The target is the exosporium leader peptide from Paenibacillus, possibly a single domain of it.

Target sequence: MATILDYQTNDALIGGGSLPFPVTNPLLGGVELEVATINLTPAATTNLLRFEGTIGWQPDLLLATPLLPILQVRIRVGSPTGTVIYETDDSALIGTGVLTTITDNILTVSFQHSIQASVVPAGSQSYFLTVAVRGLGSISIRGPVHFGAFVIAP

Starting nanobody, numbered sequentially along its chain: QVQLQESGGGLVQPGGSLRLSCAASGLTSSYYYMSWYRQAPGKERELVATTFSIGDVTQYADSVKGRFTISRDNAKNTVSLQMNSLKPEDTAVYYCNLDLLRRGYADRYWGQGTQVTVSS

The two are predicted to dock like this:
């Protein structure tokens, strides 16, 4: 029987009306933005670390050029530039058929991911939820931003 | 599924030129970025140039502007990188990259890499 040993959360941004925070491709002069941080301390290397998150985002409207930014979401361990242990990538492509423009709609990415504690450095570690853009264009993080994790004894 | 095949690497003297090519197969969307990245030993992989599948949209790293040109042939799903005025600092493994946009997500694909060595 699995046992939950700990649960840590960070609700870094609570829903709609948030200030725009433009994010662009860090390899083209932008930044990879840390949006939430949690700390976990497994009791044993056989523990599972189960991560979850939700990020509300919006592509910035461009009137002259149909740029489709890609949202890159990562979990990094140890520091905001530390080893990537998880990545998921979302696109602003919406609709069916011939969609040729980026819409001003708010989009939501959600994820769950589990690893064994043995694949990260031992002891207490910080985990950083980061966002960036791949491709061209910019995005804003509009919320919600939720980051959480469980420490589970199998 | 999606596959990328690079070619065109090699050894060249400083000031010389090379042309890299990357052919993509298995594309399932019209919306994608094709890019060249490079990685020198002991360094992180860096973006060199990128192009979007729609329009004439390209972007280059500052270190290669004016020397490198990315181009694509949509009929063959091929991207090329013309590298002129090569310097020893351009020595790296060059990777073709595809970011394929789908409804609500994106997939990322890498080629095997091709070595470019600039030395006298």
């Amino acid at each position: 029987m699995a046992t939950i040993l700990d649960y840590q959360t960070n609700d870094a941004l609570i829903g709609g009306g948030s200030l725009p925070f433009p994010v662009t491709n860090p390899l083209l002069g932008g930044v990879e933005l840390e949006v939430a941080t949690i700390n976990l301390t497994p009791a044993a290397t056989t523990n599972l670390l189960r991560f979850e998150g939700t990020i509300g985002w919006q592509p910035d409207l461009l009137l002259a050029t149909p740029l489709l930014p890609i949202l890159q979401v990562r979990i990094r361990v140890g520091s905001p530039t530390g080893t990537v242990i998880y990545e998921t990538d979302d696109s602003a492509l919406i609709g069916t058929g011939v969609l040729t423009t980026i819409t001003d709609n708010i989009l939501t990415v959600s994820f769950q991911h589990s690893i064994q504690a043995s694949v990260v450095p031992a002891g207490s570690q910080s985990y950083f939820l980061t966002v960036a853009v791949r491709g061209l264009g910019s995005i804003s993080i509009r919320g919600p931003v939720h980051f959480g994790a469980f420490v589970i004894a199998p | 599924q999606v596959q990328l095949q690079e070619s065109g690497g090699g050894l060249v003297q400083p000031g010389g030129s090379l042309r890299l090519s990357c052919a993509a197969s298995g594309l399932t969307s019209s919306y994608y970025y094709m890019s060249w990245y490079r990685q020198a030993p002991g360094k992180e992989r860096e973006l060199v140039a990128t192009t979007f599948s729609i329009g004439d949209v390209t972007q280059y790293a500052d270190s290669v502007k004016g020397r490198f040109t990315i181009s694509r042939d949509n009929a063959k799903n091929t991207v090329s990188l013309q590298m002129n005025s090569l310097k020893p600092e351009d020595t790296a493994v060059y990777y073709c990259n595809l970011d394929l946009l789908r409804r609500g997500y994106a997939d990322r694909y890498w080629g095997q890499g091709t070595q470019v060595t600039v030395s006298s």

All structures and effects described here are computed, with each design judged at its predicted interface rather than measured.

What happens with Ala106→Gly in the nanobody's CDR3? The alanine rests against target Ile70 and makes a backbone-to-backbone hydrogen bond with target Asp89. The mutation is predicted to be severely damaging, leaving no reliable binding pose. Glycine could still make that bond, so the likely costs are the missing methyl group and a more flexible backbone.

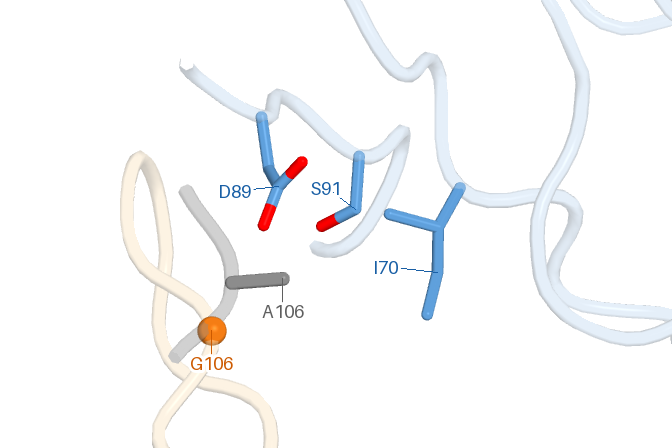
Ala106→Gly near target Ile70, Asp89 and Ser91, with the old side chain gray, the new one orange and target residues blue. Throughout, dashed lines are the polar contacts of just the one model drawn; the discussion ignores those that don't recur across predictions.

How does Asp99→Lys fare? This CDR3 aspartate touches target Ile70 and forms a salt bridge with target Arg134. The swap is predicted to be highly damaging, and the nanobody finds no convincing placement. Reversing the charge presumably turns attraction to Arg134 into repulsion.

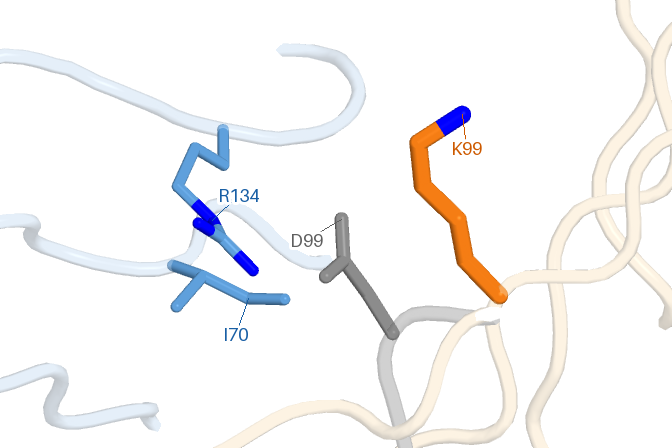
Asp99→Lys with target Ile70 and Arg134.

What about Val57→Ile in CDR2, where the valine lies against target Leu67 and Leu136? This is predicted to be tolerated, with no real gain, so the parent sequence stays. Isoleucine keeps the contact with Leu67 but not with Leu136, suggesting that extra bulk here merely shifts the packing.

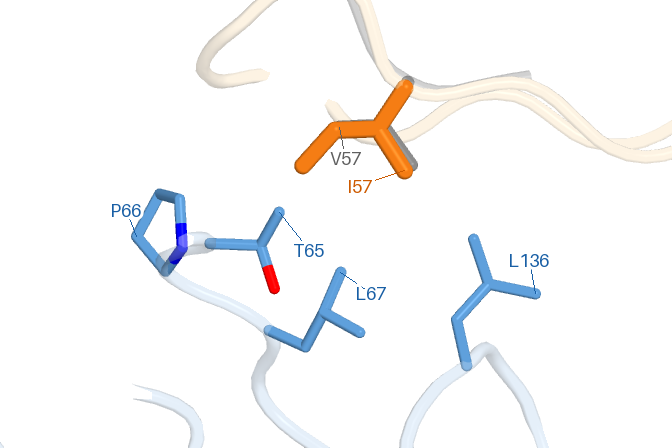
Val57→Ile with target Thr65, Pro66, Leu67 and Leu136.

What does Ser29→Tyr do at a CDR1 position with no consistent target contact? It is predicted to be damaging. The tyrosine only grazes target Leu93, while the backbone bond between nanobody Ala106 and target Asp89 disappears. The large ring may disturb the fit while offering little in return.

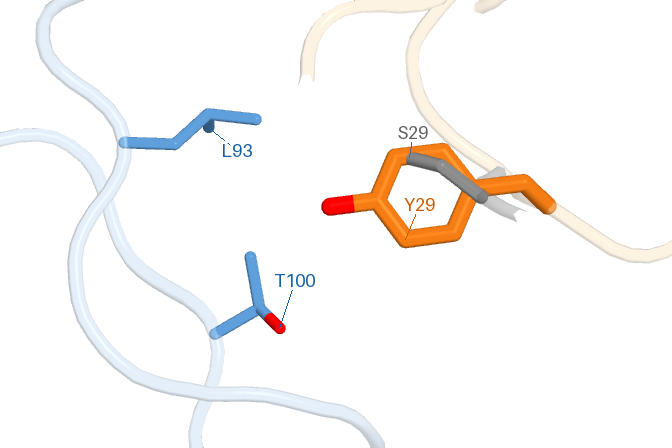
Ser29→Tyr with target Leu93 and Thr100.

How does Ala106→Lys compare with the alanine, which meets target Ile70 and Asp89? This mutation is predicted to be damaging. Lysine forms a salt bridge with Asp89, but gives up the Ile70 contact and the backbone bond, and brings positive charge near target Arg134. Nanobody Arg102 also loses its backbone bond to target Ser91. Taken with the glycine result, this suggests that a small nonpolar side chain best seats the loop against these target strands.

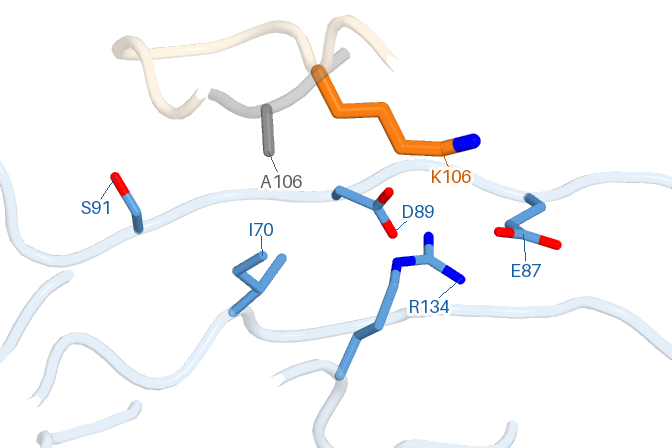
Ala106→Lys with target Ile70, Glu87, Asp89, Ser91 and Arg134.

What follows from Asp99→Leu, a nonpolar replacement for the residue touching target Ile70 and paired with target Arg134? It is predicted to be severely damaging, with no dependable pose. Leucine introduces no repelling charge, so the simplest explanation for both mutations at this position is loss of the salt bridge.

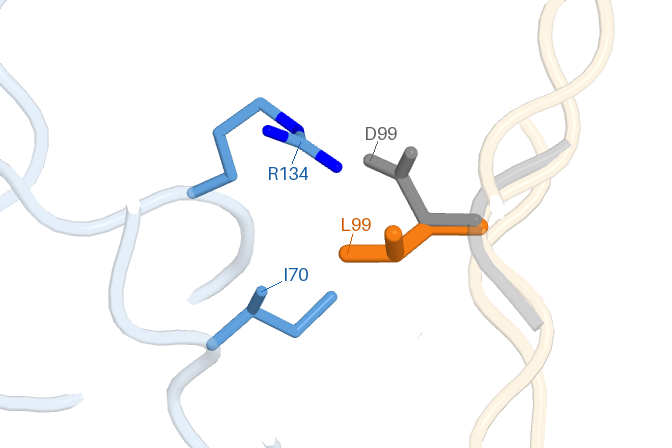
Asp99→Leu laid onto the parent's pose, with target Ile70 and Arg134.

What if CDR3 takes Gly104→Lys/Ala106→His/Arg108→Asp together? Gly104 brushes target Asp90, Ser91 and Leu93, and Ala106 meets target Ile70 and Asp89. Arg108 lies against target Arg134, close to both its positive charge and that of target Arg74. The combination is predicted to be highly damaging, and no credible complex emerges. Replacing Ala106 is a plausible cause given the earlier trials, but the three effects cannot be separated.

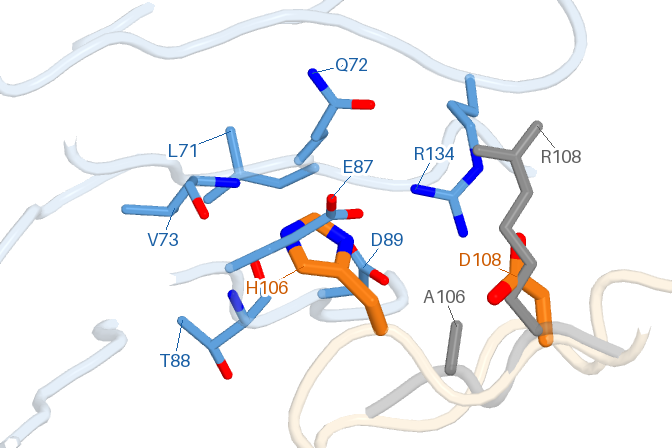
Ala106→His and Arg108→Asp laid onto the parent's pose, with target residues including Gln72, Glu87, Asp89 and Arg134.

What is the effect of Arg102→Gly, at a CDR3 residue whose backbone hydrogen-bonds to target Ser91? The change is predicted to be severely damaging, leaving the binding pose unresolved. The contacts alone do not explain this, since that bond needs no side chain. Glycine may make the loop too flexible to hold its shape.

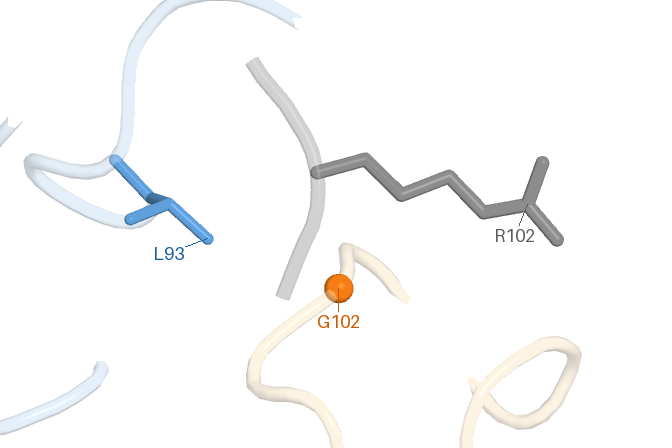
Arg102→Gly with target Leu93.

And next door, how does Arg103→Met fare, where the arginine lies along target Gly95 and Thr96? It is predicted to be tolerated, and the unchanged starting design remains the parent sequence. Methionine keeps both contacts and adds target Ile94. This target loop seems to accept a long side chain with or without charge.

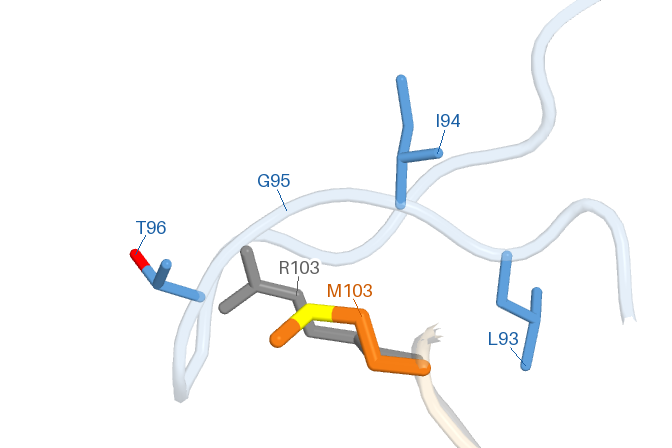
Arg103→Met with target Leu93, Ile94, Gly95 and Thr96.

What comes of Tyr105→Arg, replacing a CDR3 ring that only skims target Asp89, Asp90 and Ser91? The mutation is predicted to be advantageous and enters the parent sequence. The backbone at 105 now hydrogen-bonds to Ser91. Elsewhere, nanobody Gln59 gains a hydrogen bond to target Asn25 and contact with target Leu27, while nanobody Leu47 loses touch with target Leu28. Arginine may let the loop settle better, and its charge may suit the nearby aspartates, although no salt bridge appears.

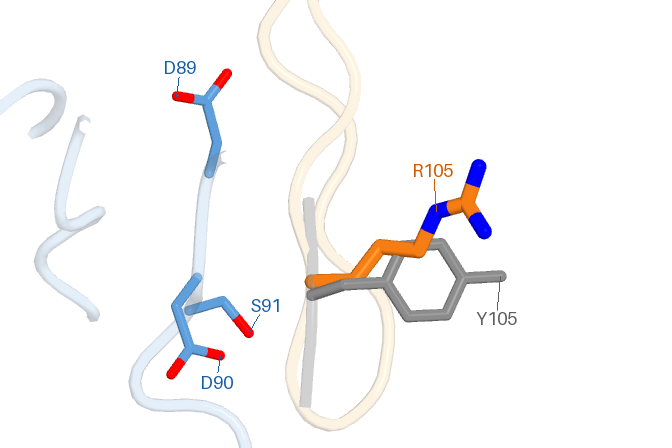
Tyr105→Arg with target Asp89, Asp90 and Ser91.

How about Thr50→Ile in CDR2, where the threonine touches target Leu136? This is predicted to be advantageous and is carried forward. Isoleucine sits against the neighboring target Gly135 instead. Both residues branch at the beta carbon, but isoleucine is larger and nonpolar, so it probably fills the space beside this hydrophobic loop better.

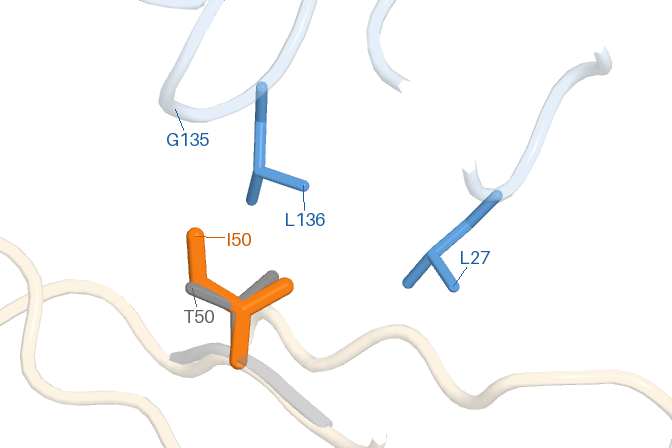
Thr50→Ile with target Leu27, Gly135 and Leu136.

What happens with Tyr33→Phe/Ile50→Thr/Arg105→Tyr? Tyr33, in CDR1, hydrogen-bonds to the backbones of target Leu68 and Leu136, and nestles against those residues and target Ile70 and Gly135. Ile50 also touches Gly135, and the Arg105 backbone bonds to target Ser91. The set is predicted to be severely damaging, with no trustworthy pose. Two of the mutations restore starting residues, so this variant is simply the starting design with Phe33. Because the starting design does dock, the comparison points to the tyrosine hydroxyl as a key anchor.

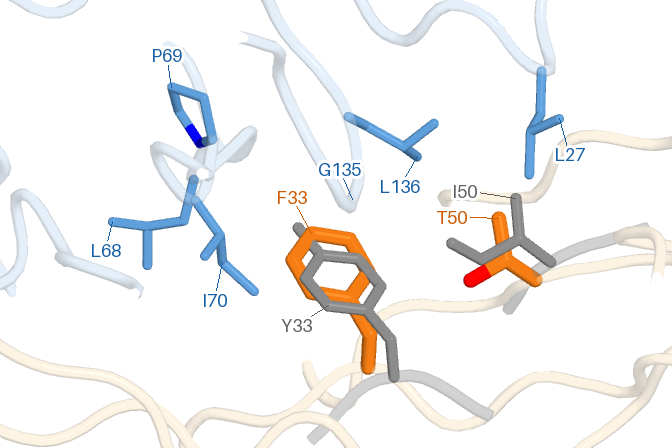
Tyr33→Phe and Ile50→Thr with target Leu27, Leu68, Pro69, Ile70, Gly135 and Leu136.

What does Arg108→Lys do, where the nanobody's arginine rests on target Arg134 and lies near target Arg74? It is predicted to be damaging. Lysine keeps the Arg134 contact, stays near both positive charges and adds a salt bridge to target Glu87, while nanobody Asn97 gains a hydrogen bond to Arg134. These contacts do not account for the decline. Perhaps arginine's flat guanidinium group fits against Arg134 in a way lysine cannot.

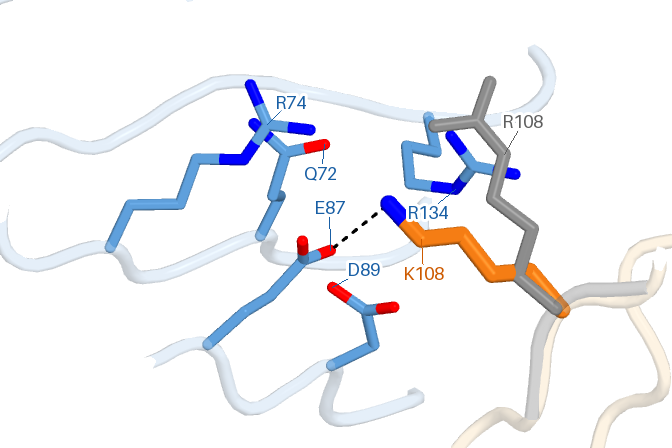
Arg108→Lys with target Gln72, Arg74, Glu87, Asp89 and Arg134.

How does Val57→Thr/Arg103→Lys/Gly104→Arg fare? In the current parent sequence, Val57 touches target Leu136, Arg103 grazes target Leu93, Ile94 and Gly95, and Gly104 shares a backbone hydrogen bond with Leu93. Together the mutations are predicted to be advantageous, and all three are kept. Thr57 still meets Leu136, Lys103 lies against Ile94 and Gly95, and nanobody Tyr31 picks up contact with target Leu68.

Arg104 retains the backbone bond and reaches across target Asp90, Ile94 and Leu107, forming a salt bridge with Asp90 and a hydrogen bond to the backbone of target Thr108. That makes it the likeliest contributor, though this trial alone cannot assign credit.

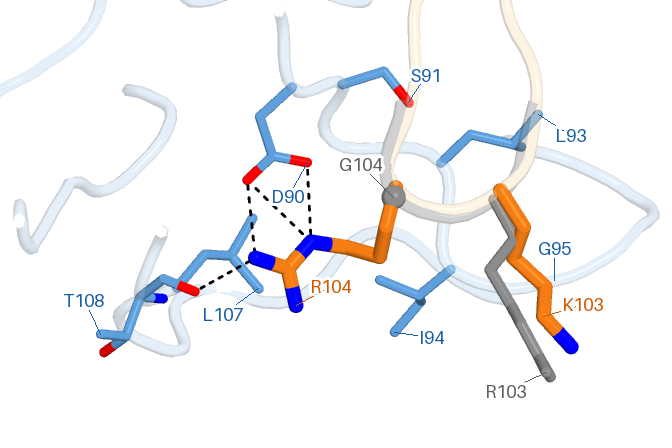
Gly104→Arg and Arg103→Lys with target residues including Asp90, Ile94, Gly95, Leu107 and Thr108.

What, then, does Arg104→Gly do alone, replacing the side chain that engages target Asp90, Ile94, Leu107 and Thr108? The reversal is predicted to be damaging, so arginine stays. Only the backbone bond to target Leu93 survives. This isolates a contribution from Arg104, probably because its long stem covers nonpolar surface while its charged tip finds polar partners.

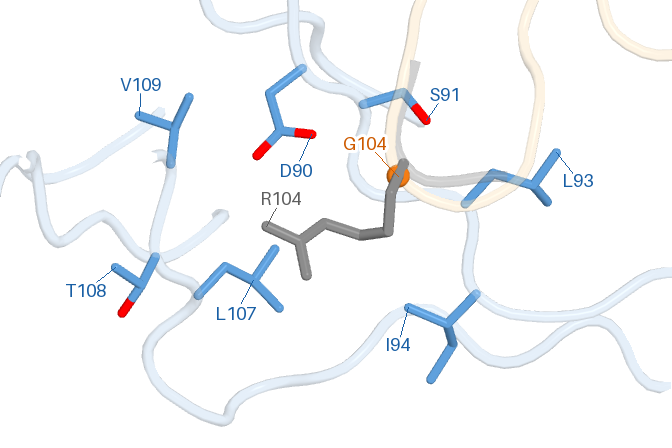
Arg104→Gly with target residues including Asp90, Leu93, Ile94, Leu107 and Thr108.

And what of Lys103→Arg, where the lysine contacts target Ile94 and Gly95? It is predicted to be tolerated, making little difference, and the parent sequence keeps lysine. Arginine touches Ile94 and hydrogen-bonds to its backbone, but loses the Gly95 contact. As with methionine earlier, the position seems to accept different long side chains.

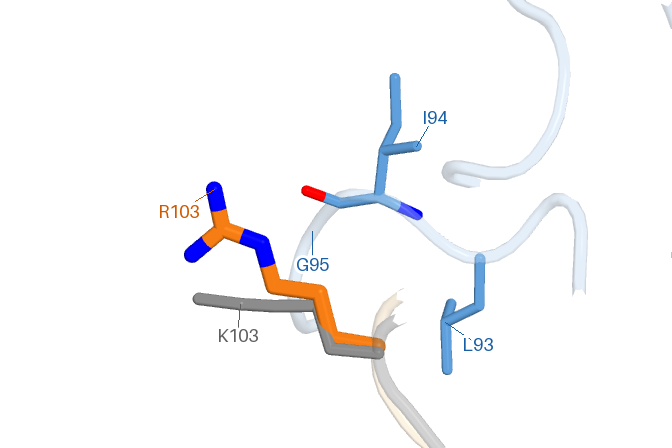
Lys103→Arg with target Leu93, Ile94 and Gly95.

The best design overall carries Thr50→Ile/Val57→Thr/Arg103→Lys/Gly104→Arg/Tyr105→Arg. It is predicted to be far better than the starting nanobody, with a confidently modelled interface.

Final sequence: QVQLQESGGGLVQPGGSLRLSCAASGLTSSYYYMSWYRQAPGKERELVAITFSIGDTTQYADSVKGRFTISRDNAKNTVSLQMNSLKPEDTAVYYCNLDLLRKRRADRYWGQGTQVTVSS

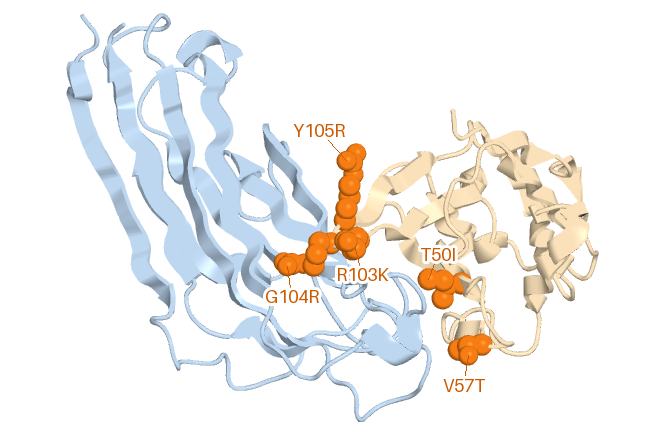
The final complex, with the target pale blue, the nanobody pale orange and the side chains that differ from the start as orange spheres.

So what does this target want from a binder? The predictions favor nonpolar packing around target Leu68, Ile70, Gly135 and Leu136, secured by well-placed polar groups. On the nanobody, that means tyrosine at 33 to bond with the target backbone, aspartate at 99 to pair with target Arg134, and isoleucine at 50. Nanobody Tyr31, Phe52 and Leu101 also cover Leu68, though they were never varied.

Along target Asp89 to Leu93, the predictions favor a CDR3 held by backbone hydrogen bonds, with arginine at 102 and 105 and a small alanine at 106. Arginine at 104 adds a long, positive side chain that reaches target Asp90 and Thr108. Arginine is also preferred to lysine at 108, despite the like charges nearby. Nanobody positions 57 and 103 appear more forgiving, accepting modest branched and long flexible side chains respectively.

The predictions argue against glycine at 102, 104 or 106, lysine at 106, tyrosine at 29, and removing either the Tyr33 hydroxyl or the Asp99 charge. Above all, they favor new contacts that preserve the existing fit, since an added salt bridge alone does not ensure a better design.